The binder, a nanobody, covers a patch of helices and loops on a winged helix-turn-helix domain-containing protein from Candidatus Bathyarchaeota. The surface mixes exposed hydrophobic side chains with histidines, a tyrosine and glutamates. All structures and binding effects here come from computation, and none from measurement.

Target sequence: MSLEDYAKSKLWPILVETVHALIMYTHHKTYTEEVILSEKPDVKPNELAAQLGIPLGEALVILHELEKQVK

Starting nanobody: QVQLQESGGGLVQAGGSLRLSCAASGRTISDYNMGWFRQAPGKEREFVAAVNSYNGRAYNADSVKGRFTISRDNAKNTVSLQMNSLKPEDTAVYYCAAEGYDTSTGLYELYWGQGTQVTVSS

Co-folded model of the target and the binder:
């Protein structure tokens, strides 16, 4: 299932709200943007989640948001 | 279950240094993302620094970059925050935090210490 498929779900906004409440979300997102994507631009959500030790839902939201920020 | 206890806070003059320590018990911190947060009176708790479980790399908030250094010692089960060039605006209660997620069980864990007061006088 692609990032676009997840983001079309009616549950997506609820997931985003929940992820944004996670205390280290901003840290994980910034680290992903600055370090992980520099080393592996095509990292998959499950790989990011395993690598950072975070829930898959947090990884999905992070990668989706960072994809939207890049032209 | 992880218990976290901060130490090393106190009163210091601007420009001075302090070293905070966070001792963990119950479980080893090697699988946890470790961080420091702080909260000044009337303000929201803010991120200060973290060190990843995965690769041991550290990340600091912009406001403390170049002045604070987080380090972890898995053998001693501690995380430390070296604070240099302290400013009055660094005055806050500093909290240690441990974050873990077990993908096999779906268990998300977040633990906080009791906090330690840092006061920087001008």

Numbering is sequential along each chain. At the start, CDR2 lies against target H27, Y31 and Q51, CDR1 reaches target L52, and CDR3 and the framework cover target L22, I23, M24, I54 and P55. Every mutation is in the binder. Each mutant is built on and compared with the reference, the best design so far.

## Mutant 1: N33→I, Y59→N, Y101→V

N33 hydrogen-bonds to the backbone of target L52, Y59 lies on target H27 and T30, and Y101 covers target I54 and P55. Replacing them is predicted to be harmful. No reliable binding pose emerges, so the loss cannot be traced to particular contacts. The starting design remains the reference.

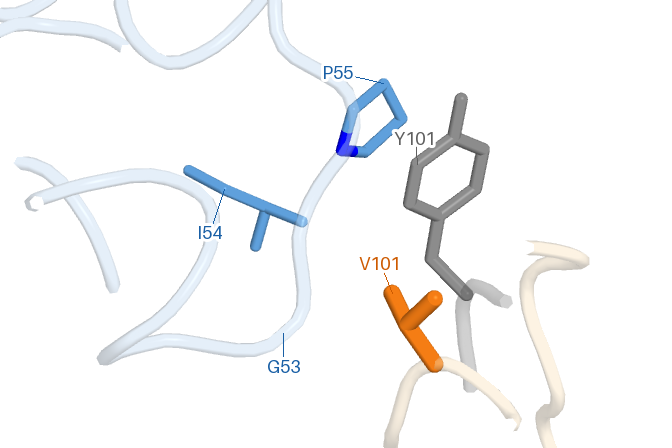
Y101→V near target G53, I54 and P55, with the old side chain gray, the new one orange and target residues blue. The close-ups each come from a single predicted structure, whose polar contacts are dashed; the discussion ignores those that don't recur across predictions.

## Mutant 2: Y54→T

Y54, in CDR2, rests against target Q51. With threonine here, the modelled interface improves, and this becomes the reference. T54 keeps that contact and adds a hydrogen bond to the backbone of target Q51, suggesting that a compact side chain fits this helix end better than a large ring.

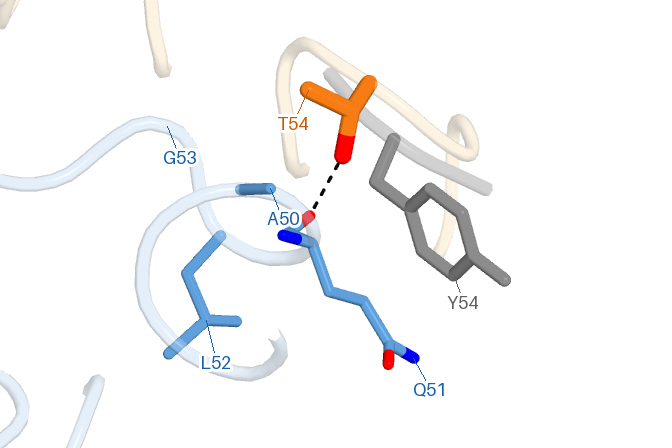
Y54→T beside target A50, Q51, L52 and G53.

## Mutant 3: N33→I, A58→I, Y101→V

N33 bonds to the target L52 backbone and Y101 covers target I54 and P55, while A58 has no lasting contact. The mutant is predicted to bind far worse and is dropped. Again the pose is uncertain. Suspicion falls on N33→I and Y101→V, shared with mutant 1, though neither is isolated.

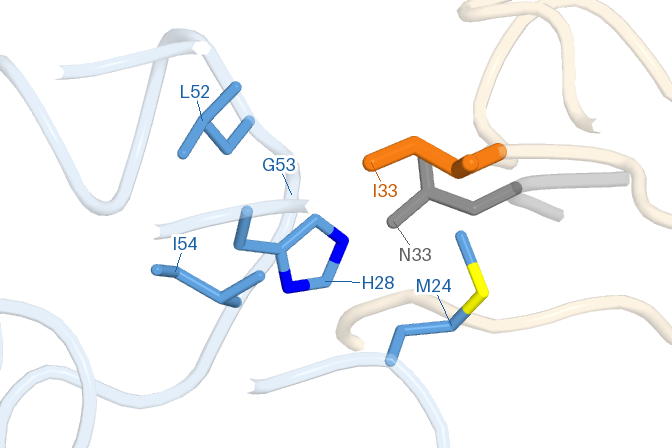
N33→I near target M24, H28 and L52.

## Mutant 4: N55→D, Y59→W

In CDR2, N55 grazes target Y31 and Q51. Y59 lies along target H27, T30, Y31 and E34, hydrogen-bonding to the glutamate. The pair is predicted to be harmless but no better, so the reference stands. D55 bonds to target Y31, and W59 reaches target V35 but gives up the E34 bond. These gains and losses may cancel.

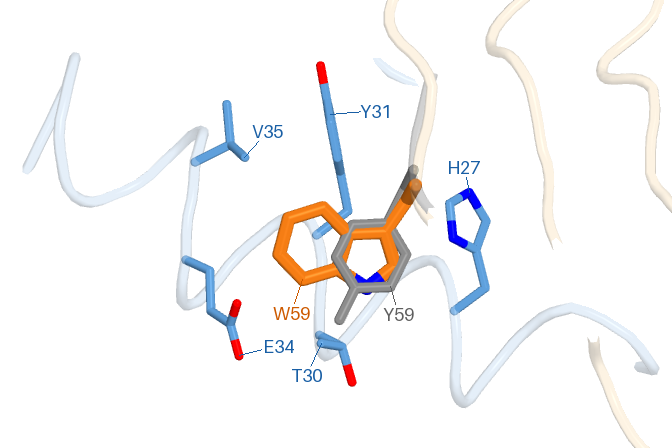
Y59→W along target H27, T30, Y31, E34 and V35.

## Mutant 5: M34→V, T54→P, Y59→W

M34, in CDR1, only brushes target M24. T54 bonds to the target Q51 backbone, and Y59 spans the helix from target H27 to E34. Together the mutations are expected to help, and all enter the reference.

V34 remains peripheral, W59 extends to target V35, and P54 nestles against target A50 through G53. Binder N33, N52 and N55 gain hydrogen bonds, while binder E99 loses its bond to target H28. Proline may steady CDR2 against the helix end, but the credit belongs to the set.

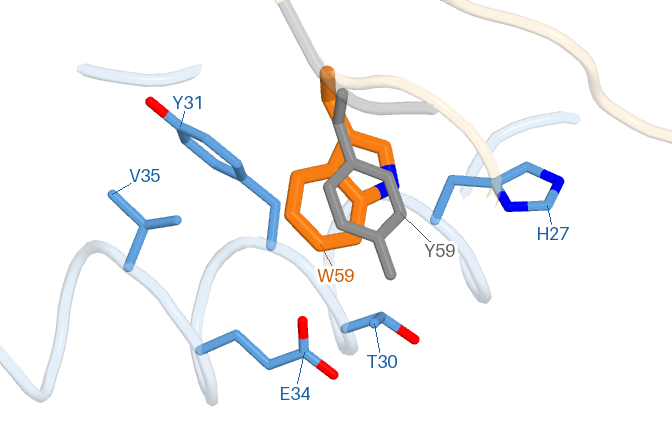
Y59→W beside target H27, T30, Y31, E34 and V35.

## Mutant 6: P54→D

P54 sits against target A50, Q51, L52 and G53. Aspartate is predicted to weaken binding, so proline stays. D54 touches only target Q51, and binder N33 and N52 lose hydrogen bonds despite some new packing nearby. The proline ring probably supplies close fit and also positions its neighbours.

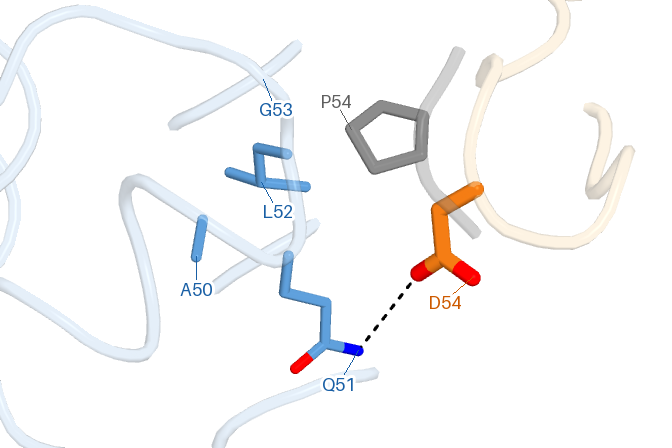
P54→D near target A50, Q51, L52 and G53.

## Mutant 7: R57→L, Y101→F, L110→V

R57, in CDR2, bonds to target Y31 and forms a salt bridge with target E39. In CDR3, Y101 covers target I54 and P55, and L110 meets target I23. The modelled interface deteriorates, and the mutant is set aside. L57 keeps only nonpolar contact with target Y31, F101 loses target I54, and V110 scarcely reaches target I23. The missing salt bridge is one plausible cause.

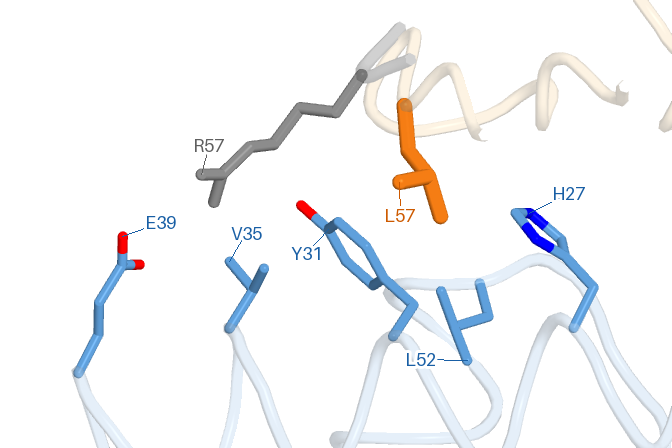
R57→L near target Y31, V35 and E39.

## Mutant 8: S53→G, N55→D, L110→G

S53, in CDR2, has no stable contact, N55 bonds to the target Q51 backbone, and L110 leans on target I23. This combination is predicted to strengthen binding and becomes the reference.

D55 bonds to target Y31, while the new glycines contribute little or no contact. Binder E99 now presses on target I23 and bonds to its backbone, perhaps using room vacated by leucine. Binder N33 gains a bond to target H28, though it and binder N52 lose others. No single cause is established.

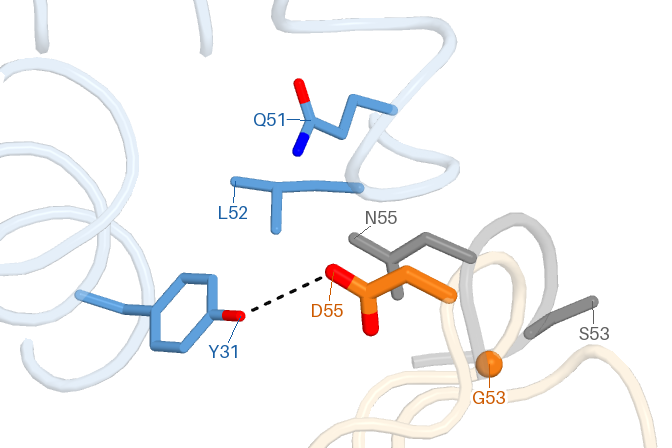
N55→D and S53→G near target Y31, Q51 and L52.

## Mutant 9: D31→T, N33→T

In CDR1, D31 makes no lasting contact, while N33 bonds to target H28 and the target L52 backbone. The mutant is predicted to bind better and takes over as the reference. T31 stays clear of the target. T33 gives up the backbone bond but keeps the one to target H28, and fits against target M24 and H28. Its hydroxyl and methyl plausibly suit this mixed surface, although D31→T could contribute indirectly.

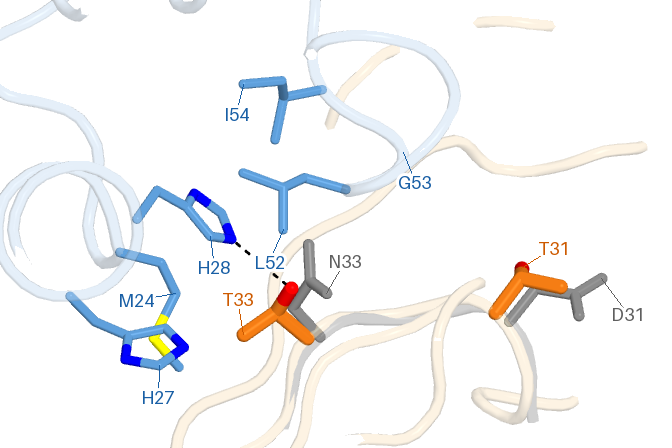
N33→T and D31→T near target M24, H27, H28 and L52.

## Mutant 10: Y101→R, Y108→L, Y111→F

In CDR3, Y101 covers target G53, I54 and P55. Y108 lies on target L22, I54 and P55 and bonds to target E58, while Y111 grazes target I23. The changes are expected to hurt and are not kept. R101 makes only glancing contact, L108 loses target I54 and E58, and F111 remains marginal. These target loops seem to prefer broad rings.

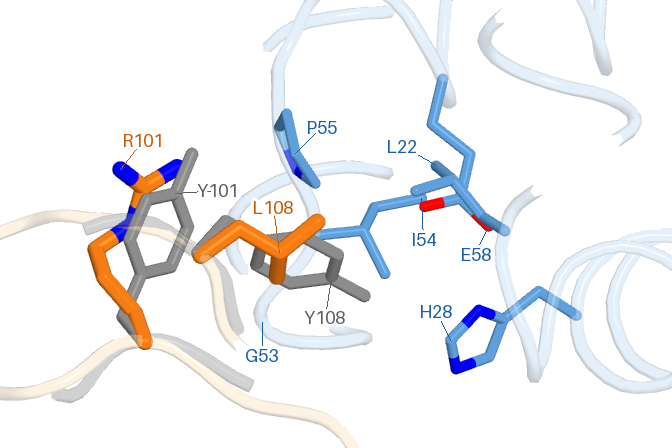
Y108→L and Y101→R near target L22, I54, P55 and E58.

## Mutant 11: T33→N, N52→F, W59→Y

T33 engages target M24 and H28. N52, in CDR2, bonds to target H27 and touches target L52, and W59 stretches from target H27 to V35. The mutant is predicted to bind worse, leaving the reference unchanged. N33 trades target M24 for the L52 backbone, and F52 adds packing but cannot hydrogen-bond. Y59 regains the target E34 bond while covering less helix. The new contacts apparently do not repay the losses.

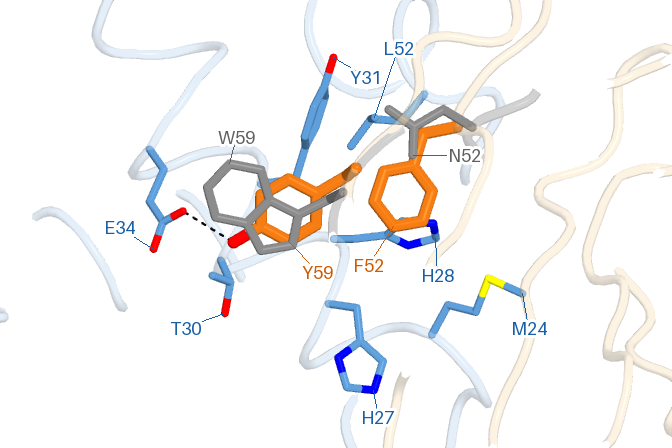
W59→Y and N52→F near target H27, H28, T30, Y31 and E34.

## Mutant 12: P54→D, G110→L

P54 contacts target Q51, L52 and G53, and G110 barely reaches target I23. The modelled interface deteriorates sharply, and neither mutation is kept. D54 bonds to the target G53 backbone and L110 meets target I23, but binder T33 loses its bond to target H28 and binder E99 its bond to the I23 backbone. P54→D was already unfavourable alone, and leucine may add to the cost by displacing binder E99.

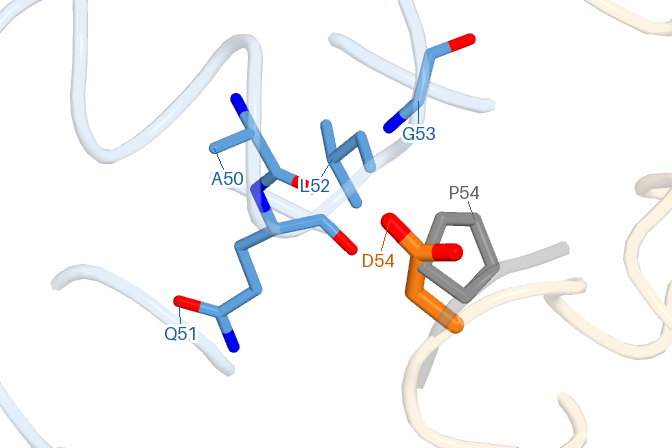
P54→D beside target A50, Q51, L52 and G53.

## Mutant 13: T103→S

T103, in CDR3, has no steady contact with the target. Serine is predicted to be harmless, with no gain, and the reference stands. S103 makes no contact either, so the missing methyl probably matters little.

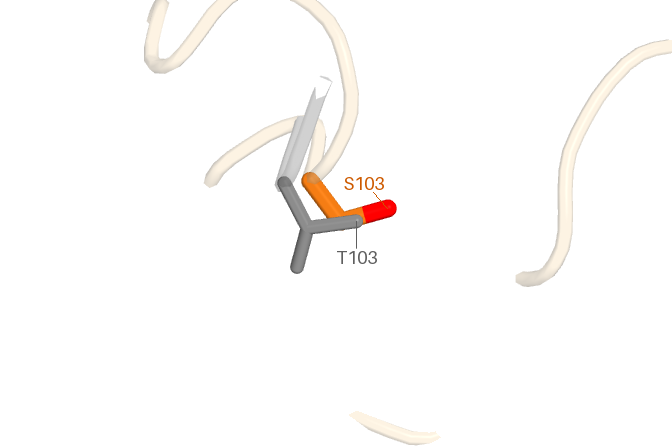
T103→S, with no target residue close enough to draw.

## Mutant 14: T33→E, V34→M, Y108→T

T33 engages target M24 and H28, V34 brushes target M24, and Y108 bridges target L22, I54, P55 and E58. The set is predicted to be very harmful and is dropped. E33 bonds to target H27 and H28, and M34 stays peripheral, but T108 nearly loses contact. Binder E99 and W59 also lose packing, and binder D62 approaches the like-charged target E34. The missing ring may explain part of the decline.

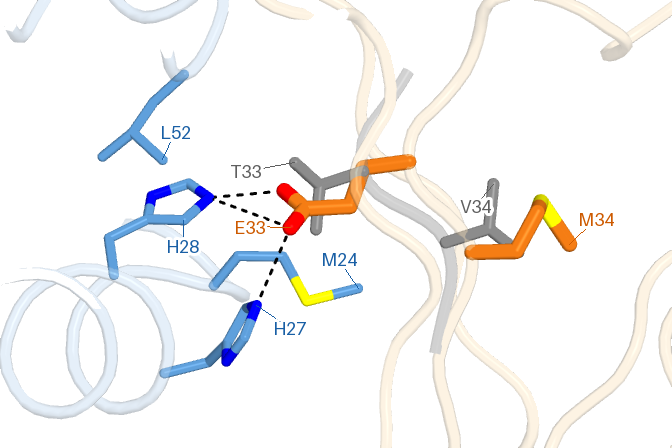
T33→E and V34→M near target M24, H27 and H28.

## Mutant 15: V34→I, Y101→L, Y108→R

V34 grazes target M24, while Y101 and Y108 share target I54 and P55, and Y108 bonds to target E58. These mutations are predicted to weaken binding, so the reference holds. I34 changes little, L101 loses target G53, and R108 loses target I54 without forming a salt bridge to target E58. A nearby opposite charge seems insufficient to replace a well-seated ring.

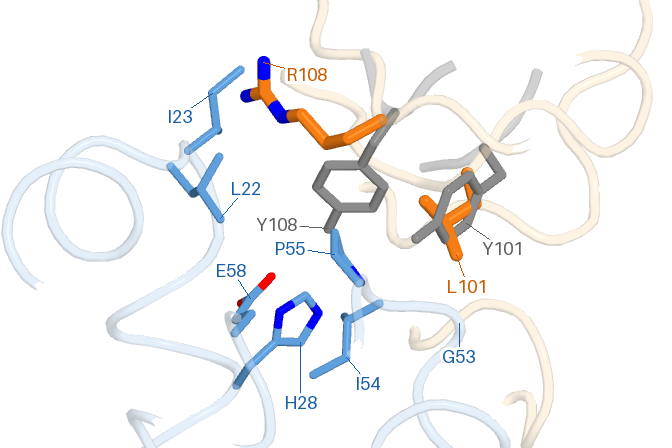
Y108→R and Y101→L near target L22, I54, P55 and E58.

## Mutant 16: Y32→F, N52→M

Y32, in CDR1, has no stable contact, and N52 bonds to target H27 and touches target L52. Predicted binding is about the same, and the reference is retained. F32 stays out of contact, while M52 packs against target H28 and Y31. This packing and a new bond from binder D55 to target Q51 may offset the lost contacts with target H27.

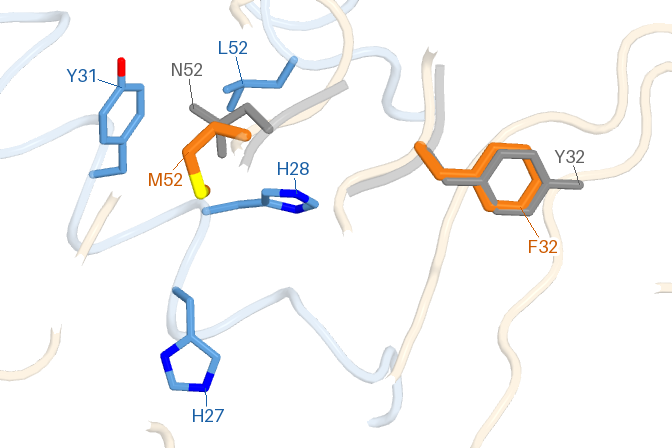
N52→M and Y32→F near target H27, H28, Y31 and L52.

## Mutant 17: Y108→T

Y108 covers target L22, I54 and P55 and bonds to target E58. Threonine is expected to hurt, so tyrosine stays. T108 only skims target L22 and P55, and binder E99 and Y101 lose packing too. Threonine has a hydroxyl but evidently lacks the reach. The milder decline than in mutant 14 suggests that the other mutations there added a cost.

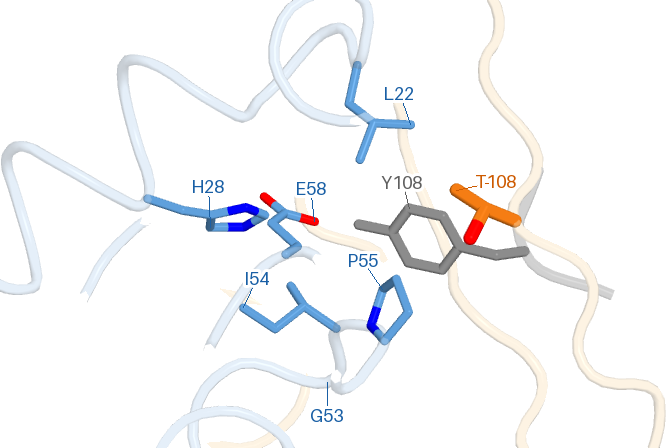
Y108→T near target L22, I54, P55 and E58.

## Mutant 18: T33→Y, R57→F

T33 fits against target M24 and H28, bonding to the histidine, and R57 engages target Y31 and E39. The mutant is predicted to bind much worse and is discarded. Y33 touches more of the target but loses the H28 bond, and F57 has neither hydrogen bond nor salt bridge. Binder P54 loses its hold on target Q51 through G53, perhaps because the bulky tyrosine wedges the surfaces apart.

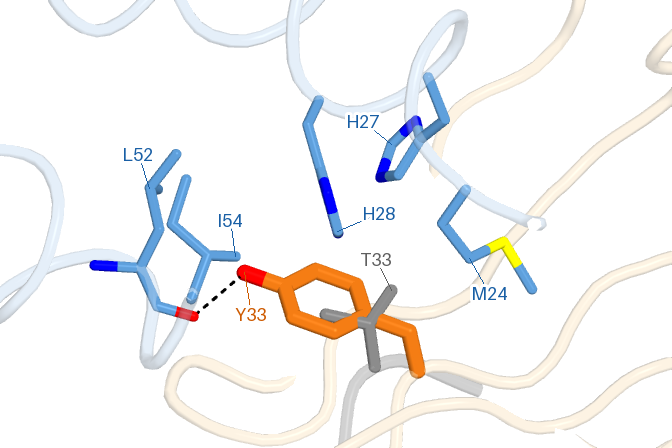
T33→Y near target M24, H27, H28 and L52.

## What the predictions favor

Mutant 9 is the best design, with a confidently modelled interface and far better predicted binding than the start. It carries D31→T, N33→T, M34→V, S53→G, Y54→P, N55→D, Y59→W and L110→G.

Final nanobody: QVQLQESGGGLVQAGGSLRLSCAASGRTISTYTVGWFRQAPGKEREFVAAVNGPDGRAWNADSVKGRFTISRDNAKNTVSLQMNSLKPEDTAVYYCAAEGYDTSTGLYEGYWGQGTQVTVSS

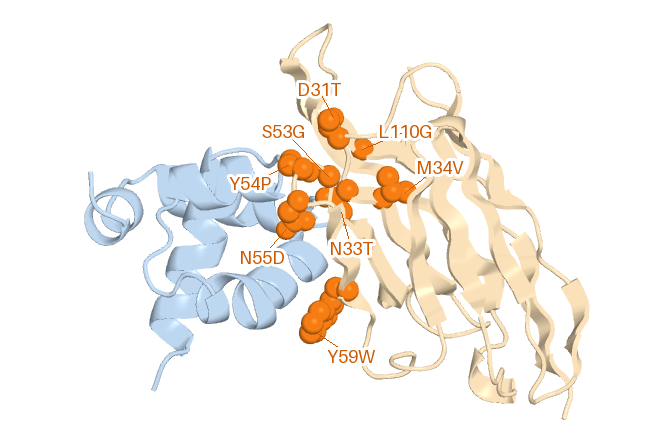
The whole final complex, with the target pale blue, the binder pale orange and side chains that differ from the start as orange spheres.

On the target's hydrophobic loops, the predictions favor broad aromatics: binder Y101 and Y108 over target I54 and P55, with the Y108 hydroxyl reaching target E58. Binder F37, E99 and W112 surround target I23, and glycine at binder 110 may leave E99 room to reach the target backbone.

Along the target helix, the favored arrangement has binder W59 spanning H27 to V35, binder D55 bonded to Y31 and binder R57 paired with E39. Tighter sites appear to suit compact residues: threonine at binder 33 against target M24 and H28, and proline at binder 54 against target Q51 through G53. Binder 52 seems to tolerate asparagine or methionine.

Single mutations argue against aspartate at binder 54 and threonine at binder 108. Less directly, combined mutations argue against bulk at binder 33, removing the charge at binder 57, and replacing the tyrosine at binder 101.